The target is a NIPSNAP domain-containing protein from Chloroflexota.

Target sequence: MKYALRNTWVCQRGKSPEAMTGFKAVAENYRNMGVVTRLYVDISGDMDVIVMELEIDSLDGYFKDHRAFYAGMDDATKGLIDGLNENTSSGKRVLYEIIEL

Starting nanobody, numbered sequentially along the chain: QLQLQESGPGLVKPSETLSLTCTVSGGSMSSNFFAWGWIRQPPGKGLEWIGHISHKGVTQYNPSLENRVTISVDTSKNQFSLKLSSVTAADTAVYYCARGFIFLLGVGETNEDYRGQGTLVTVSS

All structures and binding outcomes described here are computational predictions, and none has been measured.

## Design 1: V58Y

V58Y enlarges a CDR2 residue that rests against target M33. Predicted affinity is essentially unchanged, so the starting nanobody remains the incumbent, the best design so far. The tyrosine also reaches target G34, and binder S54 gains packing and a hydrogen bond with M33, without evident benefit.

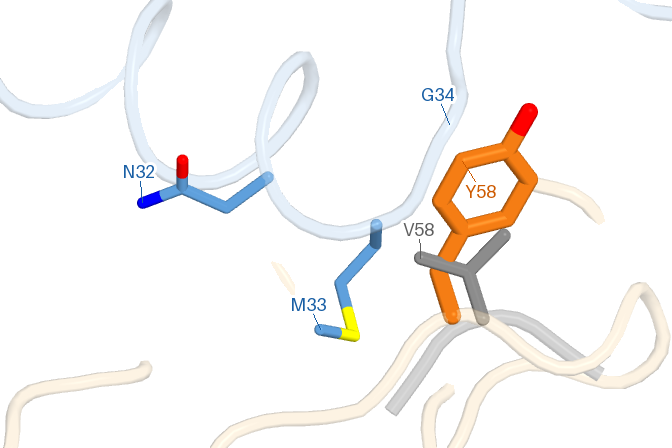
V58Y beside target N32, M33 and G34, with the old side chain gray, the new one orange and target residues blue. Here and below, any dashes link polar atoms that lie close in one sampled model; the text goes by what most predictions agree on, which may be fewer bonds.

## Design 2: N32V/F101M/L104H

Binder N32 touches target I56 and hydrogen-bonds to D57, while F101 meets target H66 and F69, and L104 also meets F69. Replacing all three is expected to hurt, and the incumbent stays. No reliable binding geometry emerges, so the lost polar and aromatic contacts are only possible causes.

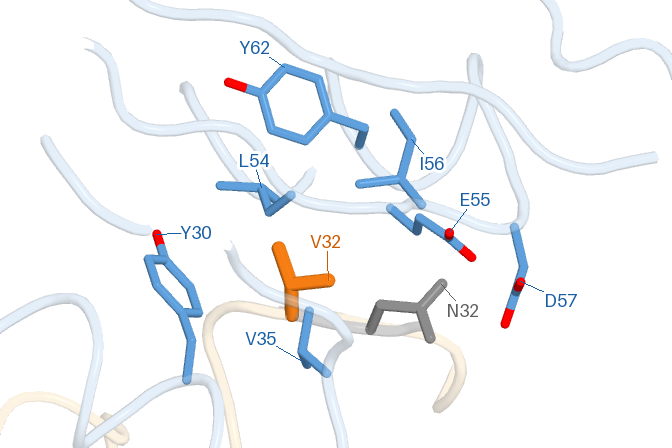
N32V near target V35, I56 and D57.

## Design 3: S30R/V58Y/F103L

V58Y returns beside target M33 with mutations of S30, whose backbone bonds to target S58, and F103, which contacts target N29, Y30, F69 and I81. The combination is predicted to be tolerated but is not adopted. R30 finds no lasting partner, while L103 loses I81 but keeps the other contacts. Neither original residue appears essential, although Y58 could be compensating.

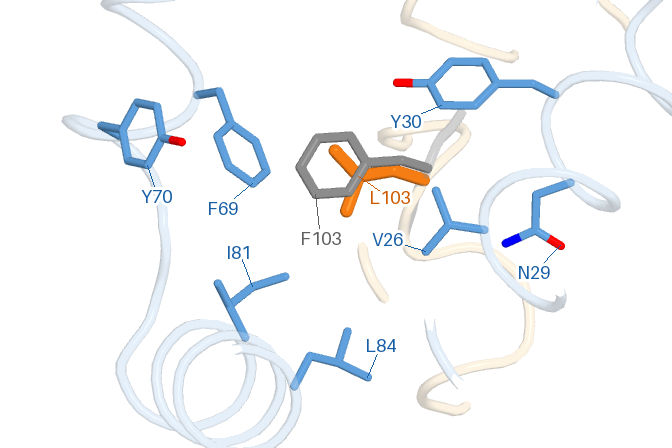
F103L among target N29, Y30, F69 and I81.

## Design 4: N32D/F101W

An acid replaces binder N32 beside target I56 and D57, and a larger aromatic replaces F101 on target H66 and F69. Predicted affinity rises sharply, and this design becomes the incumbent. W101 adds packing against target D65, whereas D32 keeps I56 and the bond to the D57 backbone but brings like charges together. The broader ring is a plausible source of the gain, though this pair alone cannot establish that.

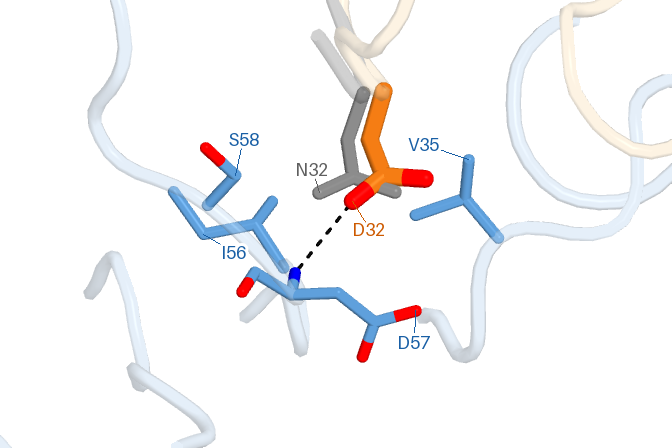
N32D beside target I56, D57 and S58.

## Design 5: W101F

W101F reverts the tryptophan lying on target D65, H66 and F69, leaving binder D32 in place. The modelled interaction gets weaker, so W101 is retained. Phenylalanine touches the same three residues, suggesting that tryptophan's advantage in this background lies in covering them more fully.

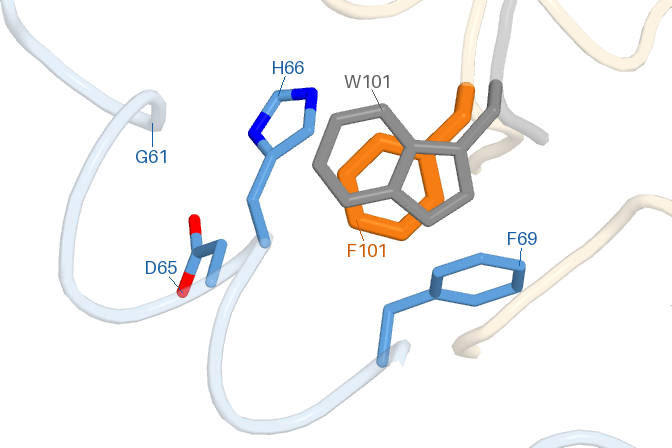
W101F against target D65, H66 and F69.

## Design 6: S54T/R99K

Binder S54 lies against target M33, and R99 forms a salt bridge with target D65. These two conservative mutations are predicted to be severely damaging and are discarded. The complex cannot be modelled with confidence. Threonine's extra methyl may crowd M33, or lysine may fail to reproduce arginine's reach.

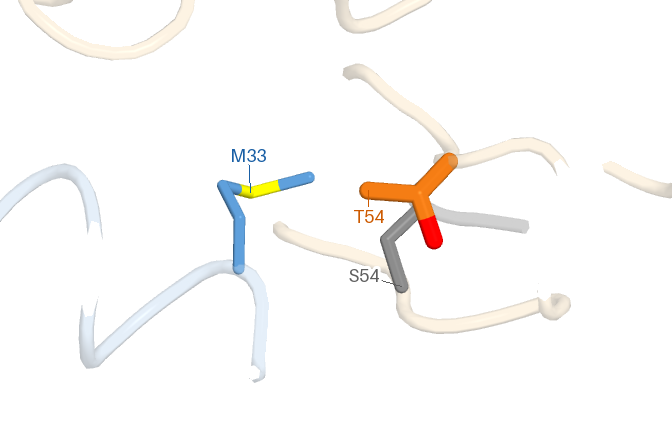
S54T next to target M33.

## Design 7: Q60S/W101Q

Q60S shortens a side chain touching target M33, and W101Q removes the ring covering target D65, H66 and F69. Predicted affinity falls steeply, leaving the incumbent in place. S60 only grazes M33, and Q101 retains just F69. A flexible amide probably substitutes poorly for an aromatic face on this helix, although both mutations may contribute.

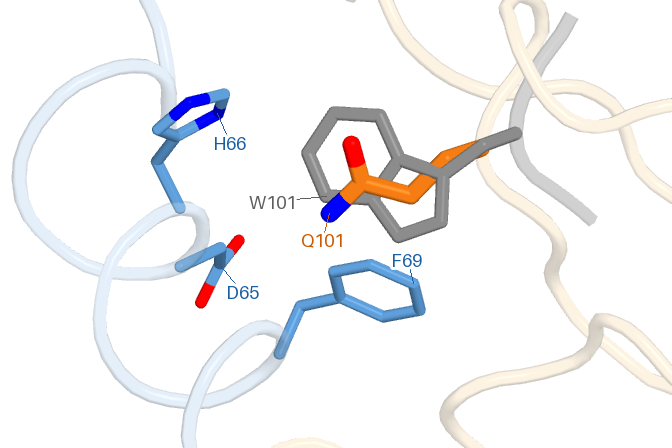
W101Q against target D65, H66 and F69.

## Design 8: K56T/Q60N/L104V

Binder K56 pairs with target D57, Q60 touches target M33, and L104 lies on target F69, T77 and L80. Shortening all three is expected to hurt considerably, and none of the mutations is kept. Without a dependable model of the complex, the loss of a salt bridge and of hydrophobic reach is only a tentative explanation.

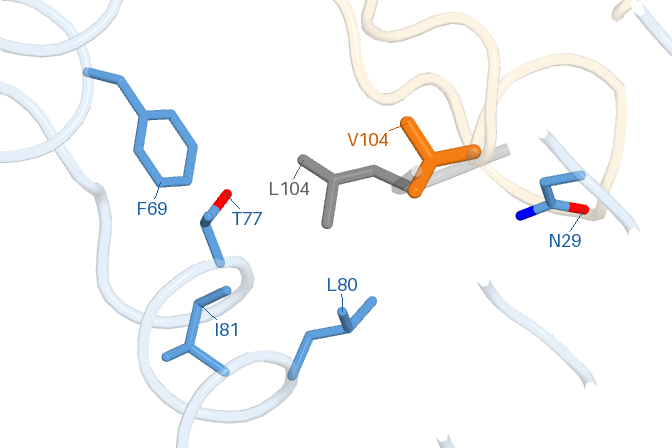
L104V, overlaid on the earlier design's pose, near target F69, T77 and L80.

## Design 9: V58Y

The valine beside target M33 again becomes tyrosine, now in the binder carrying D32 and W101. Predicted affinity increases, and Y58 joins the incumbent. The ring spans target M33 and G34, while binder D32 gains target V35 and binder Q60 gains target N32. Since the same mutation is neutral in design 1, its value seems to depend on how the other loops seat the nanobody.

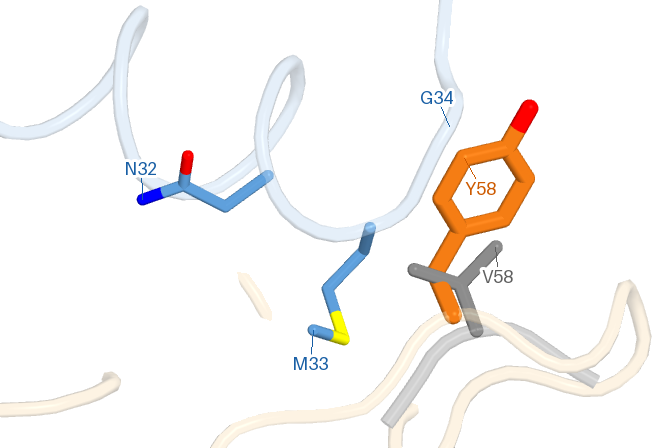
V58Y beside target N32, M33 and G34.

## Design 10: F33L/K56Y

Binder F33 nestles among target L5, Y30, I56, Y62 and H66, while K56 bonds to the target's G34 backbone and pairs with D57. With both replaced, the modelled interaction gets much weaker, and the incumbent stands. The binder's placement becomes uncertain. Leucine may underfill the largely aromatic pocket, and tyrosine cannot supply lysine's positive charge.

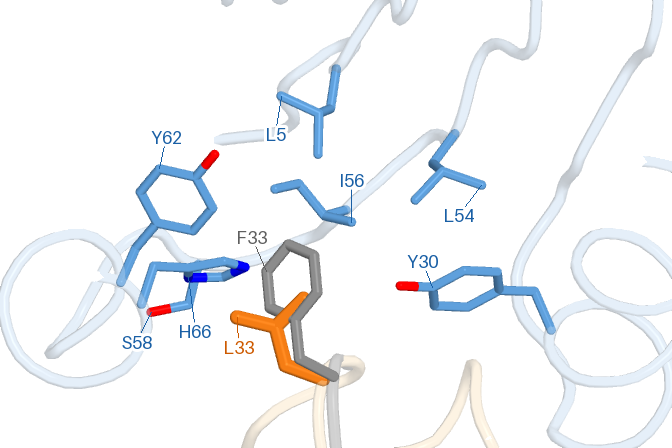
F33L, overlaid on the earlier design's pose, among target L5, Y30, I56, Y62 and H66.

## Design 11: W101F/V107G

W101F shrinks the ring on target D65, H66 and F69, and V107G removes a side chain with no persistent partner. Predicted affinity decreases, and the pair is dropped. F101 holds only F69. Reduced coverage would agree with design 5, though glycine may also loosen CDR3.

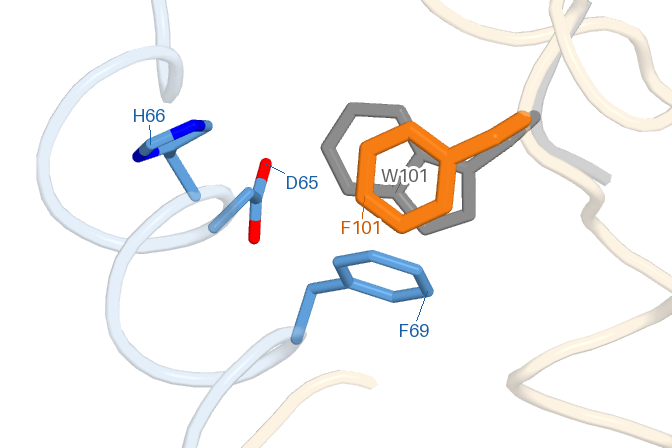
W101F beside target D65, H66 and F69.

## Design 12: D32I

Binder D32 touches target V35 and I56 and bonds to the D57 backbone, close to that residue's negative charge. Isoleucine here is predicted to be highly damaging, so aspartate stays. I32 keeps the packing but loses the hydrogen bond, and neighbouring F33 loses target L5, I56 and H66. The polar anchor probably helps seat F33, which would matter more than relieving charge repulsion.

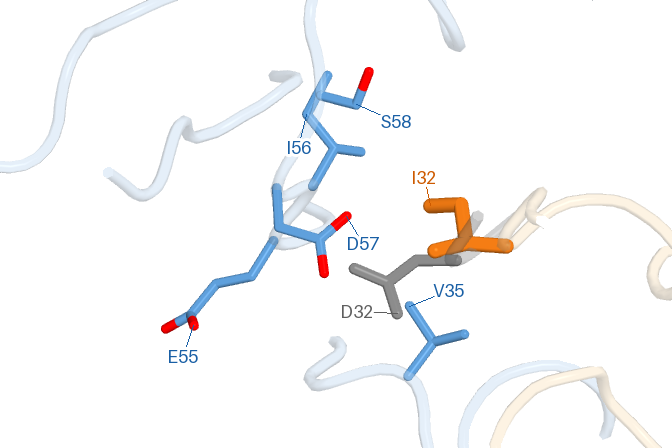
D32I beside target V35, I56 and D57.

## Design 13: F103P

Proline replaces binder F103, which lies against target Y30, F69 and I81 and bonds through its backbone to N29. Predicted affinity hardly moves, and the incumbent is unchanged. P103 contacts target V26 and Y30 and keeps the N29 bond. Binder W101 now reaches target I81, and binder F34 and D113 reach F69, perhaps offsetting the missing ring and the loss of R99's salt bridge to target D65.

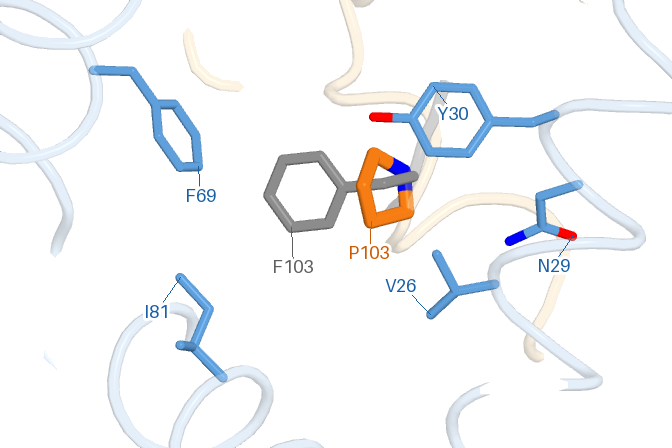
F103P among target V26, N29, Y30, F69 and I81.

## Design 14: S30Y/S54M/I102L

Binder S30 grazes target S58, S54 touches target M33 and bonds to its backbone, and I102 contacts target N29, Y30 and M33. Mutating them together is expected to hurt badly, and the design is set aside. No trustworthy arrangement is obtained. Position 54 also changes in design 6, hinting that it needs a small residue, but neither design isolates it.

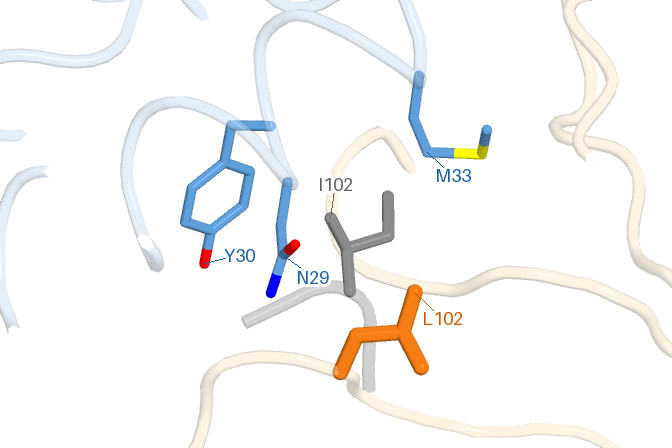
I102L, overlaid on the earlier design's pose, beside target N29, Y30 and M33.

## Design 15: W101F/F103P/D113N

Three CDR3 residues change: W101, on target D65, H66 and F69; F103, on target N29, Y30, F69 and I81; and D113, which has no stable contact. The combination is predicted to be advantageous and becomes the incumbent. F101 now contacts target H66, F69, Y70 and I81, P103 sits on V26 and Y30, and binder R99 loses its salt bridge. Proline may free room for the ring at 101, explaining why W101F fares differently here. N113 makes no lasting contact, but an indirect contribution remains possible.

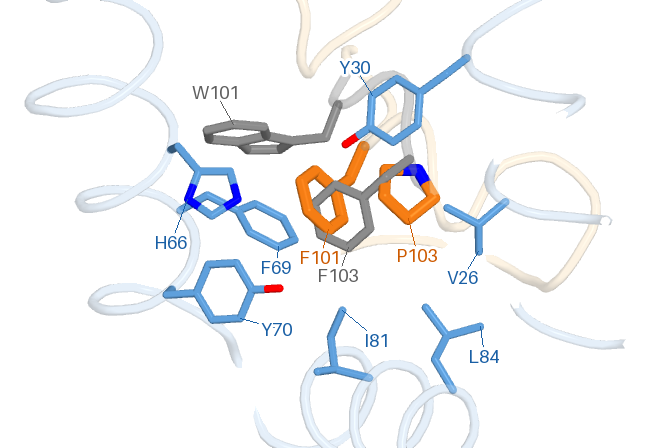
F103P and W101F among target V26, Y30, H66, F69, Y70 and I81.

## Design 16: S28L

S28L places a hydrophobic side chain at a CDR1 position that only brushes target D65. The mutation is predicted to be tolerated, with no gain, and is not carried forward. Leucine's contact is equally marginal, suggesting that this position is peripheral.

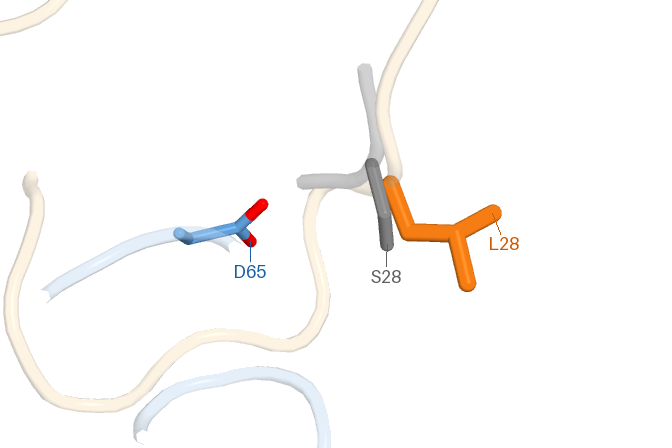
S28L near target D65.

## Design 17: T59A/P103F

T59A trims a residue in glancing contact with target M33, and P103F restores the aromatic ring where proline meets target V26 and Y30. Predicted affinity falls markedly, and the incumbent holds. F103 adds target F69, I81, L84 and a backbone bond to N29, but binder F33 loses target G61 and H66, and F34 loses F69. Phenylalanines at 101 and 103 may compete for space and displace CDR1, although T59A could share the responsibility.

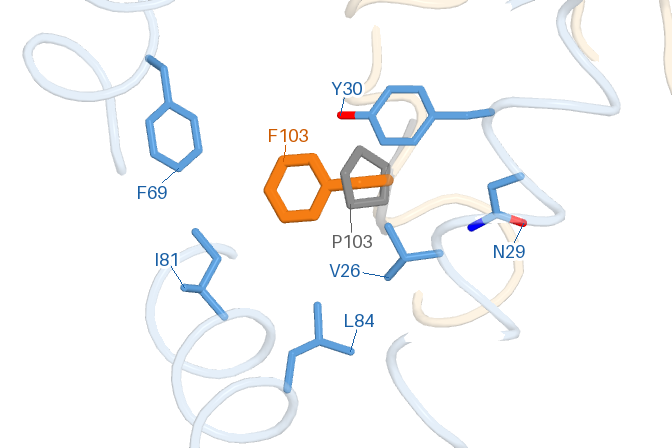
P103F among target V26, Y30, F69, I81 and L84.

## Design 18: H52W/K56Y/Q60N

In CDR2, H52 touches target M33, K56 pairs with target D57, and Q60 meets target N32 and M33. The modelled interaction gets far weaker, and the mutations are rejected. The resulting complex is too uncertain to interpret, though crowding at M33 and removal of the salt bridge are both plausible causes.

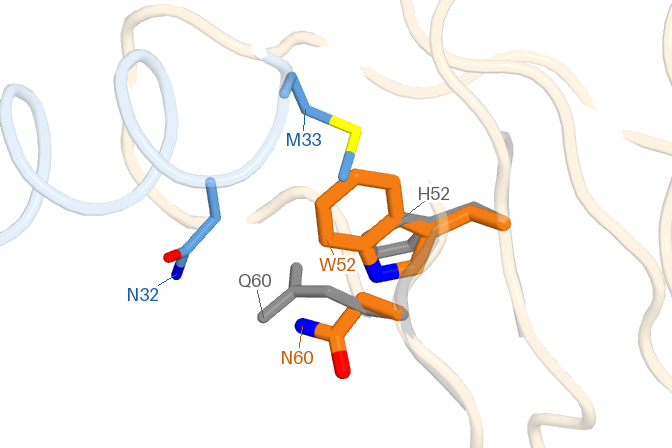
Q60N and H52W, overlaid on the earlier design's pose, beside target N32 and M33.

## What the predictions favor

The best design overall is design 15, which carries N32D/V58Y/F103P/D113N and has a confidently modelled interface with much higher predicted affinity than the start.

Final sequence: QLQLQESGPGLVKPSETLSLTCTVSGGSMSSDFFAWGWIRQPPGKGLEWIGHISHKGYTQYNPSLENRVTISVDTSKNQFSLKLSSVTAADTAVYYCARGFIPLLGVGETNENYRGQGTLVTVSS

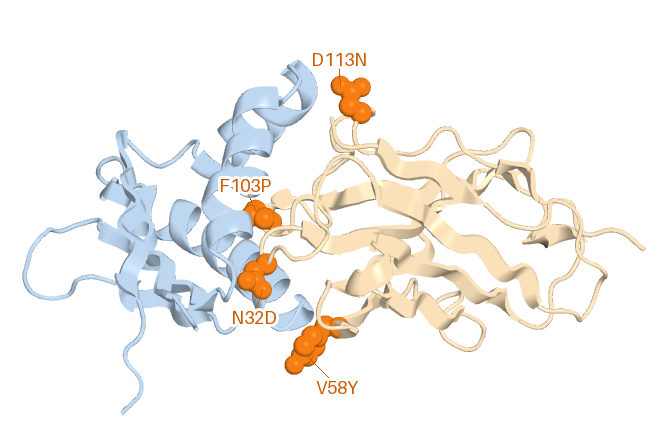
The final complex, with the target pale blue, the binder pale orange and side chains that differ from the start as orange spheres.

The predictions favor an aromatic residue at binder position 33, among target L5, Y30, I56, Y62 and H66, beside a small hydrogen-bonding residue at 32. In CDR2 they favor surrounding target M33 with H52, S54, Y58 and Q60, while K56 supplies a positive charge opposite target D57. Support for F33, H52, S54, K56 and Q60 comes only from contacts and combined mutations.

CDR3 is favored when it lays hydrophobic side chains on the target helices, with I102 on target Y30 and M33, L104 on target L80, I81 and L84, and backbone hydrogen bonds to target N29. Binder positions 101 and 103 are best chosen together: tryptophan is preferred at 101 beside F103, but the best design pairs F101 with P103. The predictions argue against isoleucine at 32, against combinations that remove the ring at 101 or the charge at 56, and against adding contacts in one loop at the expense of another.